Side-chain changes in a minibinder for the ascorbate-specific PTS system EIIB component

The starting design was a 91-residue minibinder that laid its second and third helices against the target, the ascorbate-specific PTS system EIIB component. All structures and outcomes here were computed, with nothing measured in a lab.

Target sequence: MARKQPIRVVAACGLGTGTALYLKMTVEEILKKAGIPAVVETADASLAPTITADIIVTGPDLAEMFRQRARAREIVAVTNYGNRAEIQEKLLAAVQRLEG

Starting design: SIMDIIMEMLREMIKVLEKVPSKKISELVQNAKGIINFIEEQEESAEDNRKVEKIFRDFFGDIMEHLKSPEDRAEVRRIYNEVMRRIRAEN

In silico complex, binder last:
């Protein structure tokens, strides 16, 4: 069976490093539980033109900016950071779109 | 436990922050609720405690970067200092 390459996920938001770290760790847990190999990193939203990723996970105020300016295949916009089910649903749907 | 201390203090911070008329602070309140839910799913271990402590410390920095009122900043700092005191007492 051919080895599947890890997907690259970038967690970025405009609130600061603590929010980005929370998102990174949440994404890591979701993908690990789903058996999806991934490398998850945080990034500064101000550097959007330099971000290259398969998926960017971000907040509601930055999603459109990332759609316009970043080099990402999928943008996951989390409307409620406290809702892990929302994050999981949107993240796994984005992964599925990458596969298809 | 360290995770219980952090969750308790996040709830206290939320009470202060919910009164603040700011979109960025409202988003931080949602983040705090998410962190509480994240912590509730963790098992007690030295590694997981360190991760949660780092999230909390960085989150405090995020709050202080966006919170403007000297009175609100003082109350959030008081809560943070109490958390750090209690965590040190656990060790």
């Amino acid at each position: 069976m051919a080895r599947k390459q890890p997907i690259r996920v970038v967690a970025a938001c405009g609130l600061g490093t603590g929010t980005a770290l929370y998102l990174k760790m949440t994404v890591e847990e979701i993908l690990k539980k789903a058996g999806i190999p991934a490398v998850v990193e945080t990034a500064d939203a101000s550097l959007a033109p330099t971000i290259t990723a398969d998926i960017i996970v971000t907040g509601p105020d930055l999603a459109e900016m990332f759609r316009q300016r970043a080099r990402a295949r999928e943008i996951v916009a989390v409307t409620n950071y406290g809702n892990r089910a929302e994050i999981q649903e949107k993240l796994l749907a984005a992964v599925q779109r990458l596969e298809g | 436990s360290i995770m219980d201390i952090i969750m308790e203090m996040l709830r206290e911070m939320i009470k202060v922050l919910e009164k603040v008329p700011s979109k960025k602070i409202s988003e931080l309140v949602q983040n705090a609720k998410g962190i509480i839910n994240f912590i509730e799913e963790q098992e007690e271990s030295a590694e997981d405690n360190r991760k949660v402590e780092k999230i909390f410390r960085d989150f405090f920095g995020d709050i202080m970067e966006h919170l403007k009122s000297p009175e609100d900043r003082a109350e959030v700092r008081r809560i943070y200092n109490e958390v750090m005191r209690r965590i040190r007492a656990e060790n």

Along binder helix 2, E27 and L28 rested on target L15, N31 hydrogen-bonded to target T19, and I35 and F38 met target Y22, with F38 also covering target M25 and E29. Binder Q42, in the following loop, hydrogen-bonded to that glutamate. From helix 3, K51, K54 and I55 lay over the patch formed by target L21 and M25, while D62 and H66 bonded to the target backbone between L15 and T19. Each round mutated the best design so far, called the parent.

Round 1 made D58→M in helix 3, and predicted binding was weaker. The aspartate had only grazed target T17, G18 and L21, and the variant could not be placed reliably, so the contacts did not explain the loss.

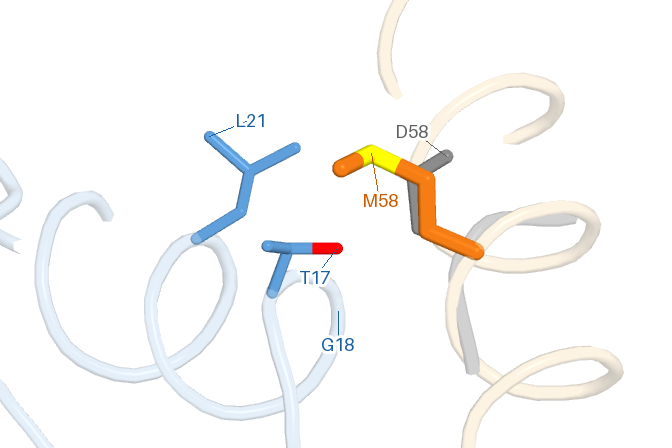
D58→M near target T17, G18 and L21, with the old side chain gray, the new one orange and target residues blue. In every panel, a dashed line is a polar contact in that particular model; a bond that most other predictions lack is treated as absent in the text.

Round 2 paired I55→V with D62→E, and computed binding went down sharply. Binder I55 had leaned on target L21 and M25, while D62 had hydrogen-bonded to the backbone of target T17, G18 and T19 and to the T19 side chain. No dependable bound arrangement emerged. Valine may have been too short, or glutamate too long to keep those bonds.

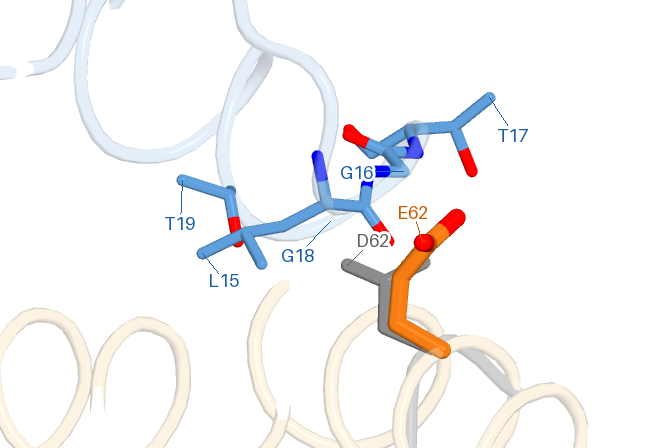
D62→E laid onto the parent's pose, beside target L15 through T19.

In round 3, N31→W with D62→A came out far behind in the prediction. Both original residues had hydrogen-bonded to target T19, and the variant's position on the target was uncertain. Crowding by tryptophan, loss of the carboxylate or both could have been responsible.

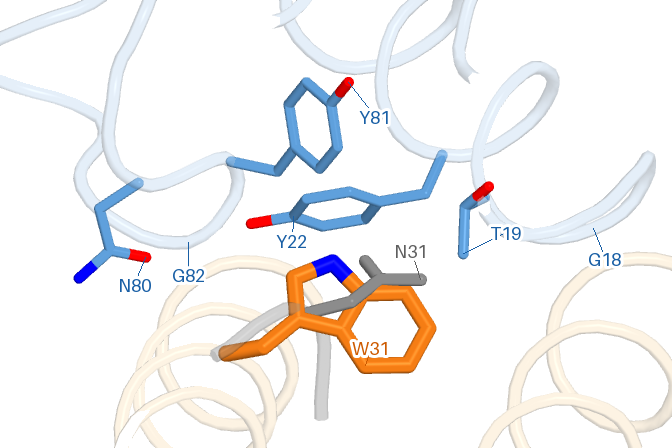
N31→W among target G18, T19, Y22 and Y81.

The mutations of round 4, F38→H and Q42→K, were predicted to diminish binding greatly. They put a smaller, more polar ring where phenylalanine had covered target Y22, M25 and E29, and replaced the glutamine bonded to E29. Lost nonpolar contact was a plausible cause, but there was no trustworthy complex to inspect and neither change was tested alone.

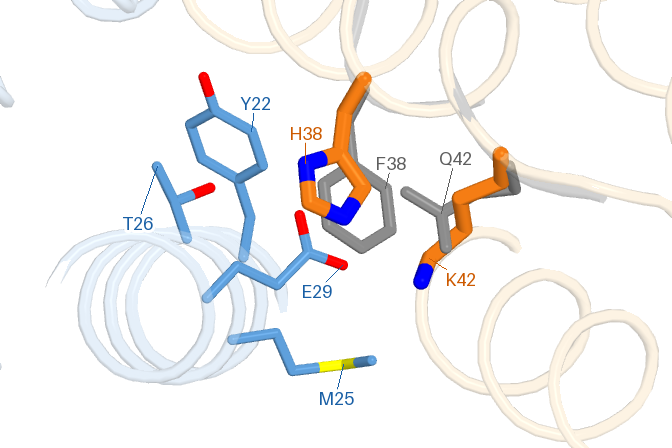
F38→H and Q42→K laid onto the parent's pose, with target Y22, M25, T26 and E29.

Round 5 tried I55→L, and predicted binding was stronger. Isoleucine had contacted target L21 and M25, whereas leucine contacted L21 and Y22. Elsewhere, binder K24 gained contact with target L15, and binder F38 left target Y22. Leucine is the same size but branches farther from the backbone, which may have suited both this surface and the binder's helix. The variant became the parent.

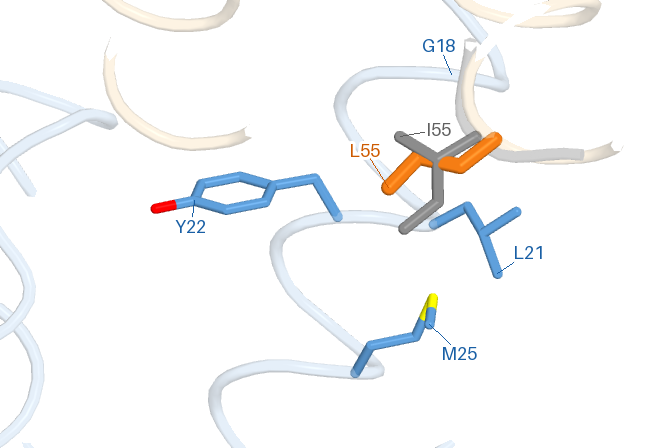
I55→L beside target G18, L21, Y22 and M25.

With K54→V in round 6, computed binding was about unchanged. Lysine had lain against target L21, which the shorter valine scarcely reached, suggesting that this contact mattered little. The parent kept K54.

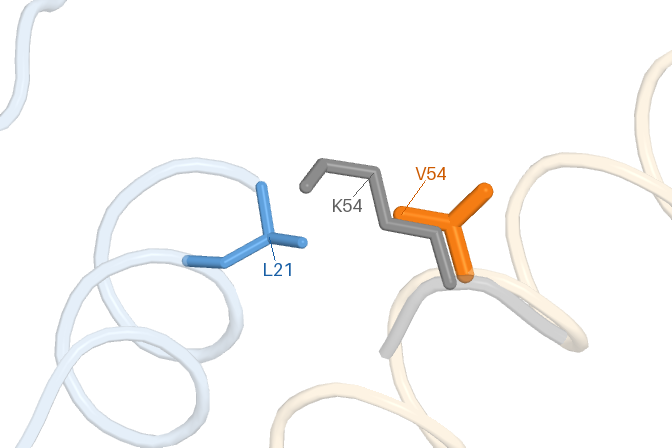
K54→V next to target L21.

Round 7 introduced F59→R, and predicted binding was much weaker. The phenylalanine had only brushed target G18, yet the arginine variant had no reliable placement. Direct contacts did not account for this; the ring may have supported the binder's own fold, a role poorly suited to a charged group.

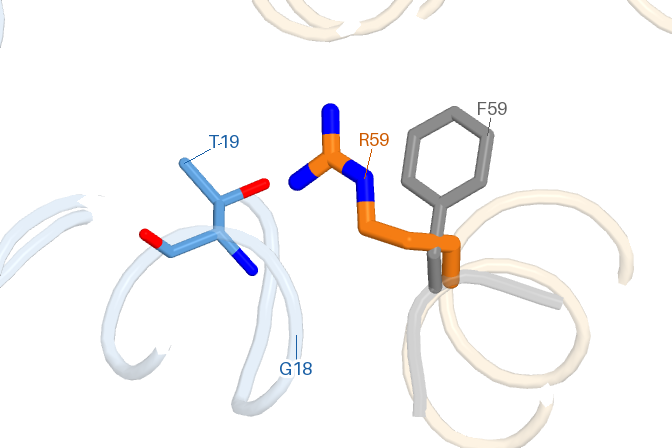
F59→R laid onto the parent's pose, near target G18 and T19.

Round 8 combined V52→I and E65→M, which came out ahead in the prediction. Neither position had touched the target consistently before; now I52 just reached target M25, and M65 target L15. Binder E27 gained contact with target Y81 and binder N31 with target Y22, while binder Q42 lost its bond to target E29. A subtle reseating may have helped, though neither mutation could be credited alone. Both were carried forward.

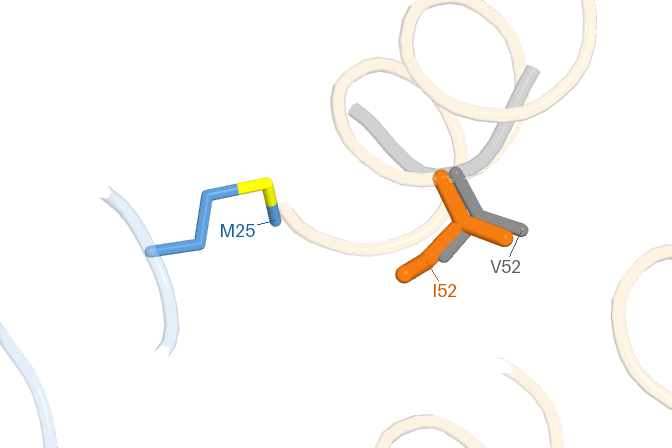
V52→I near target M25.

Computed binding fell steeply in round 9, which made D62→A by itself. Aspartate had sat against target G16 and bonded to target T17, G18 and T19; with alanine, no convincing complex formed. Those last target residues begin a helix, where exposed backbone NH groups welcome a negative charge. The aspartate probably anchored the binder by capping them, which a methyl group cannot do.

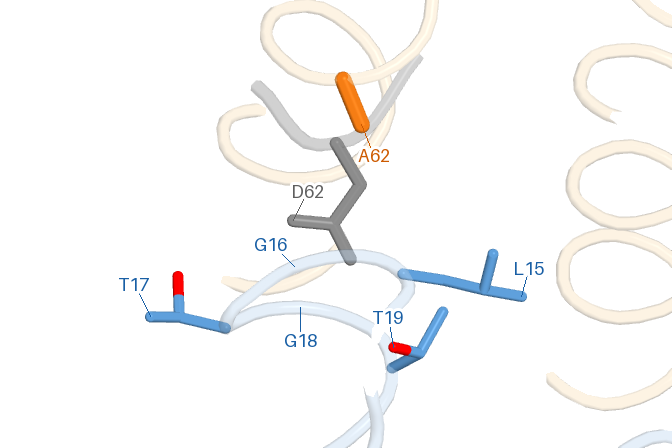
D62→A facing target L15 through T19.

In round 10, Q42→H and K51→L together made predicted binding far weaker. The old residues had only skimmed the target, whereas histidine pressed against target E29 and hydrogen-bonded to it, and leucine settled on target M25. These closer contacts left the loss unexplained.

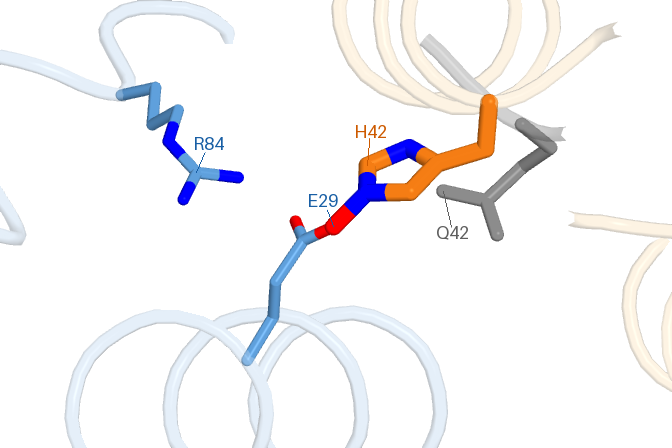
Q42→H with target E29 and R84.

The round 11 mutation, I52→E, was predicted to diminish binding severely. Isoleucine had lightly touched target M25, and glutamate made no lasting contact. So small a contact seemed insufficient as a cause; a charge here may instead have disturbed the packing between the binder's helices.

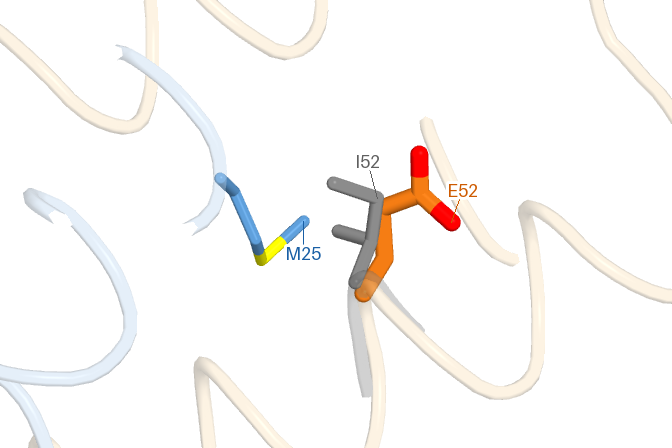
I52→E near target M25.

Round 12 joined Q30→M to F38→R and came out far behind in the prediction. Binder Q30 had rested on target N80 and shared a backbone hydrogen bond with target G82, while binder F38 had covered target M25 and E29. The variant could not be positioned with confidence. As in round 4, a polar replacement may have suited the methionine surface poorly, but a second mutation again clouded the cause.

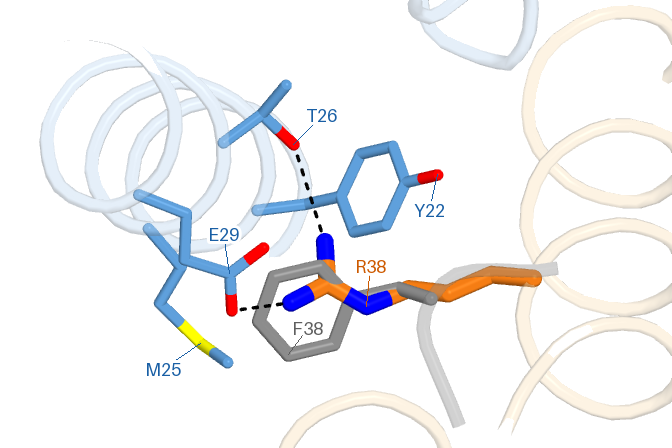
F38→R beside target Y22, M25, T26 and E29.

Round 13 made N31→V, and computed binding went up greatly. Asparagine had touched target T19 and Y22 and hydrogen-bonded to T19. Valine gave up the bond, kept both contacts and added target Y81, whose backbone also gained a hydrogen bond from binder Q30. A compact nonpolar group probably suited the space by the tyrosines better than an amide, which is costly to remove from water. This variant became the parent.

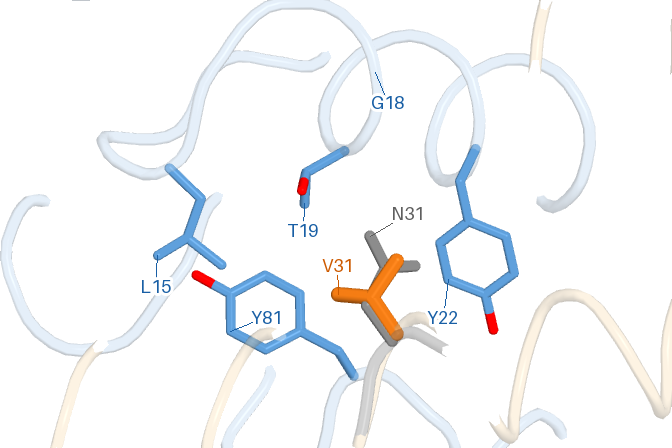
N31→V among target L15, T19, Y22 and Y81.

After D62→F in round 14, predicted binding was much weaker. Aspartate had nestled against target G16 and G18 while bonding to the start of the helix, and the variant found no well-defined seat. A bulky ring unable to accept those bonds presumably left the target backbone without a partner.

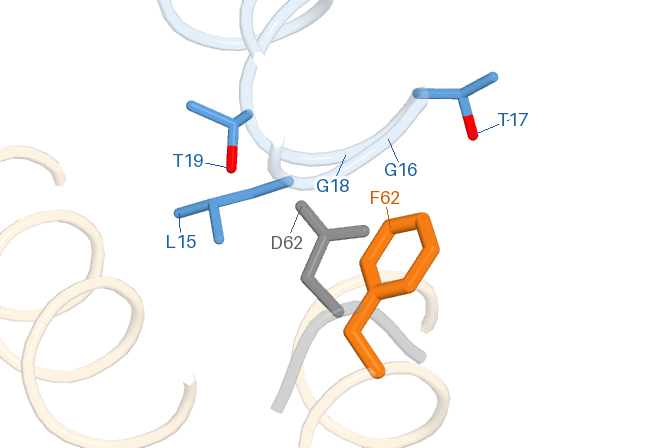
D62→F facing target L15 through T19.

Round 15 tested F38→W with D62→T, and computed binding dropped a long way. Tryptophan stayed on target M25 and hydrogen-bonded to target E29. Threonine touched target L15 and G16 and kept the backbone bonds to T17 and G18, but made none to T19. Binder E27 also lost target L15 and Y81, and binder Q30 its bond to Y81. Incomplete, uncharged capping was a likely contributor, though the larger ring may also have displaced helix 2.

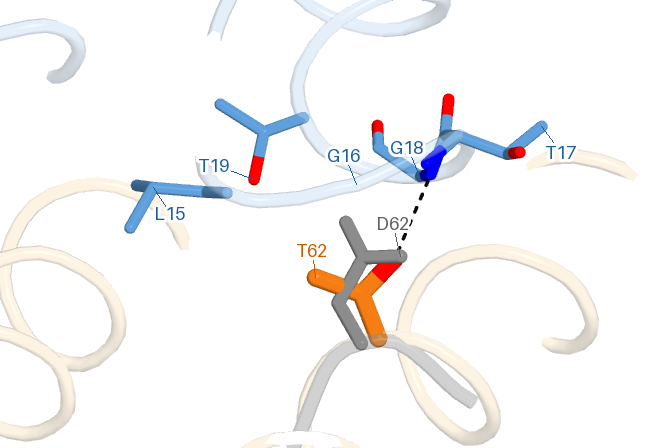
D62→T facing target L15 through T19.

In round 16, V31→R came out far behind in the prediction. Valine had fitted among target T19, Y22 and Y81, and with arginine the bound arrangement became uncertain. The site was probably too confined and nonpolar for a long, charged side chain.

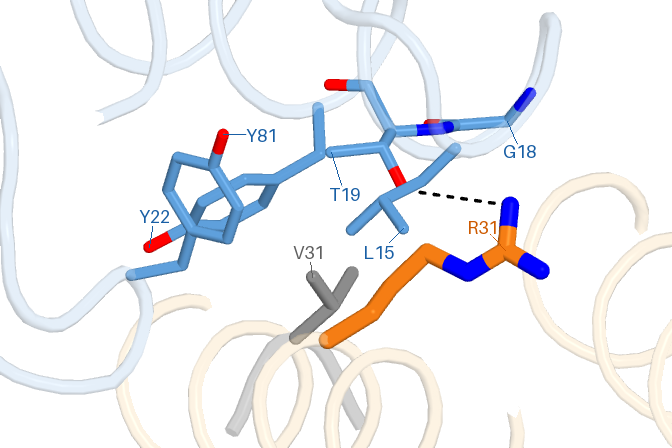
V31→R among target L15, T19, Y22 and Y81.

Round 17 made I35→M, which left predicted binding roughly level. Both side chains lay against target Y22, suggesting some freedom in the shape of the nonpolar group there. The parent retained I35.

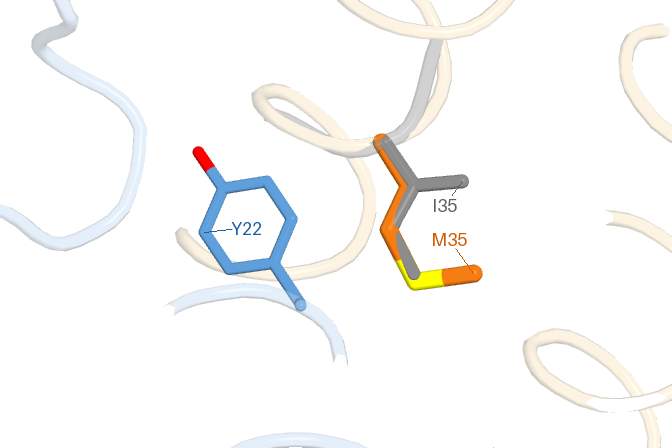
I35→M next to target Y22.

Together, F59→S and D62→S in round 18 were predicted to diminish binding heavily. Binder position 59 still only grazed target G18, but S62 traded the aspartate's whole network for a bond to the backbone of target L15. Binder K51 gained contact with target M25, and binder I35 lost target Y22. The missing cap could explain the result, possibly compounded by a loosened binder core.

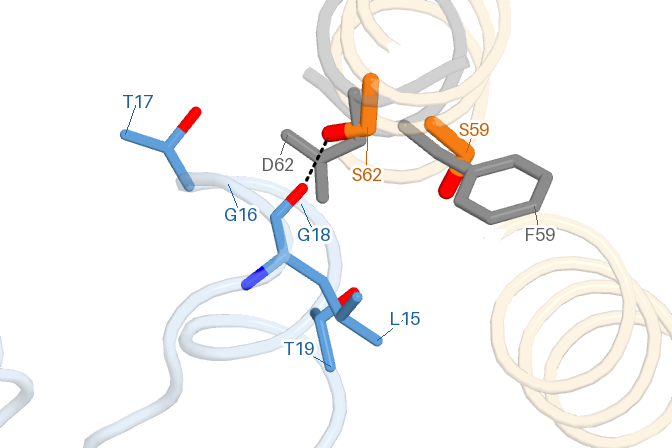
F59→S and D62→S with target L15 through T19.

Round 19 tried K24→L, and computed binding stayed about the same. Lysine had rested on target L15 and formed a salt bridge with target D61, whereas leucine merely brushed L15. The salt bridge apparently added little, as is common for charge pairs exposed to water. The parent was kept.

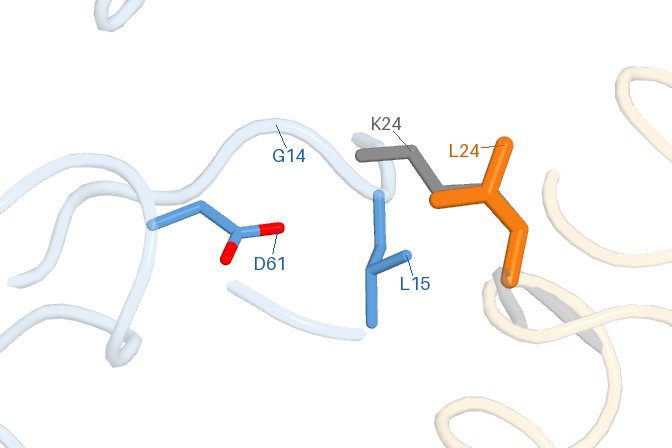
K24→L near target G14, L15 and D61.

The best design overall was the round 13 variant, carrying N31→V, V52→I, I55→L and E65→M. Its interface was modelled with confidence, and its predicted binding was far stronger than that of the start.

Final design: SIMDIIMEMLREMIKVLEKVPSKKISELVQVAKGIINFIEEQEESAEDNRKIEKLFRDFFGDIMMHLKSPEDRAEVRRIYNEVMRRIRAEN

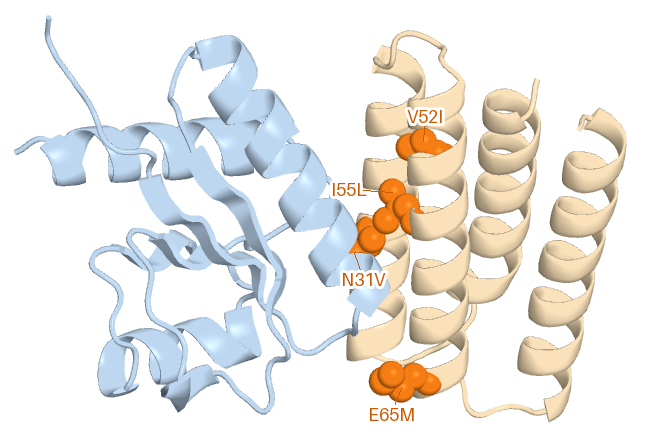
The whole final complex, with the target pale blue, the binder pale orange and side chains that differ from the start as orange spheres.

The predictions favored an aspartate at binder position 62, bonded to the helix start at target T17, G18 and T19. Every variant that replaced it fell far behind, although only alanine and phenylalanine were tested alone. Around that polar anchor they favored well-fitted nonpolar side chains: a compact valine at binder 31 against target T19, Y22 and Y81, and leucine at binder 55 against target L21, Y22 and M25. Binder I52 and M65 were favored as a pair. Keeping binder F38 over target M25 also looked preferable, though it was only ever changed alongside another residue.

Binder positions 24, 35 and 54 each tolerated the nonpolar substitute tried. The predictions argued against arginine at binder 31 or 59, glutamate at 52, methionine at 58, and the pairing of H42 with L51. Added contacts did not reliably raise computed binding; what fared best was an intact aspartate cap flanked by snug, modestly sized hydrophobic groups.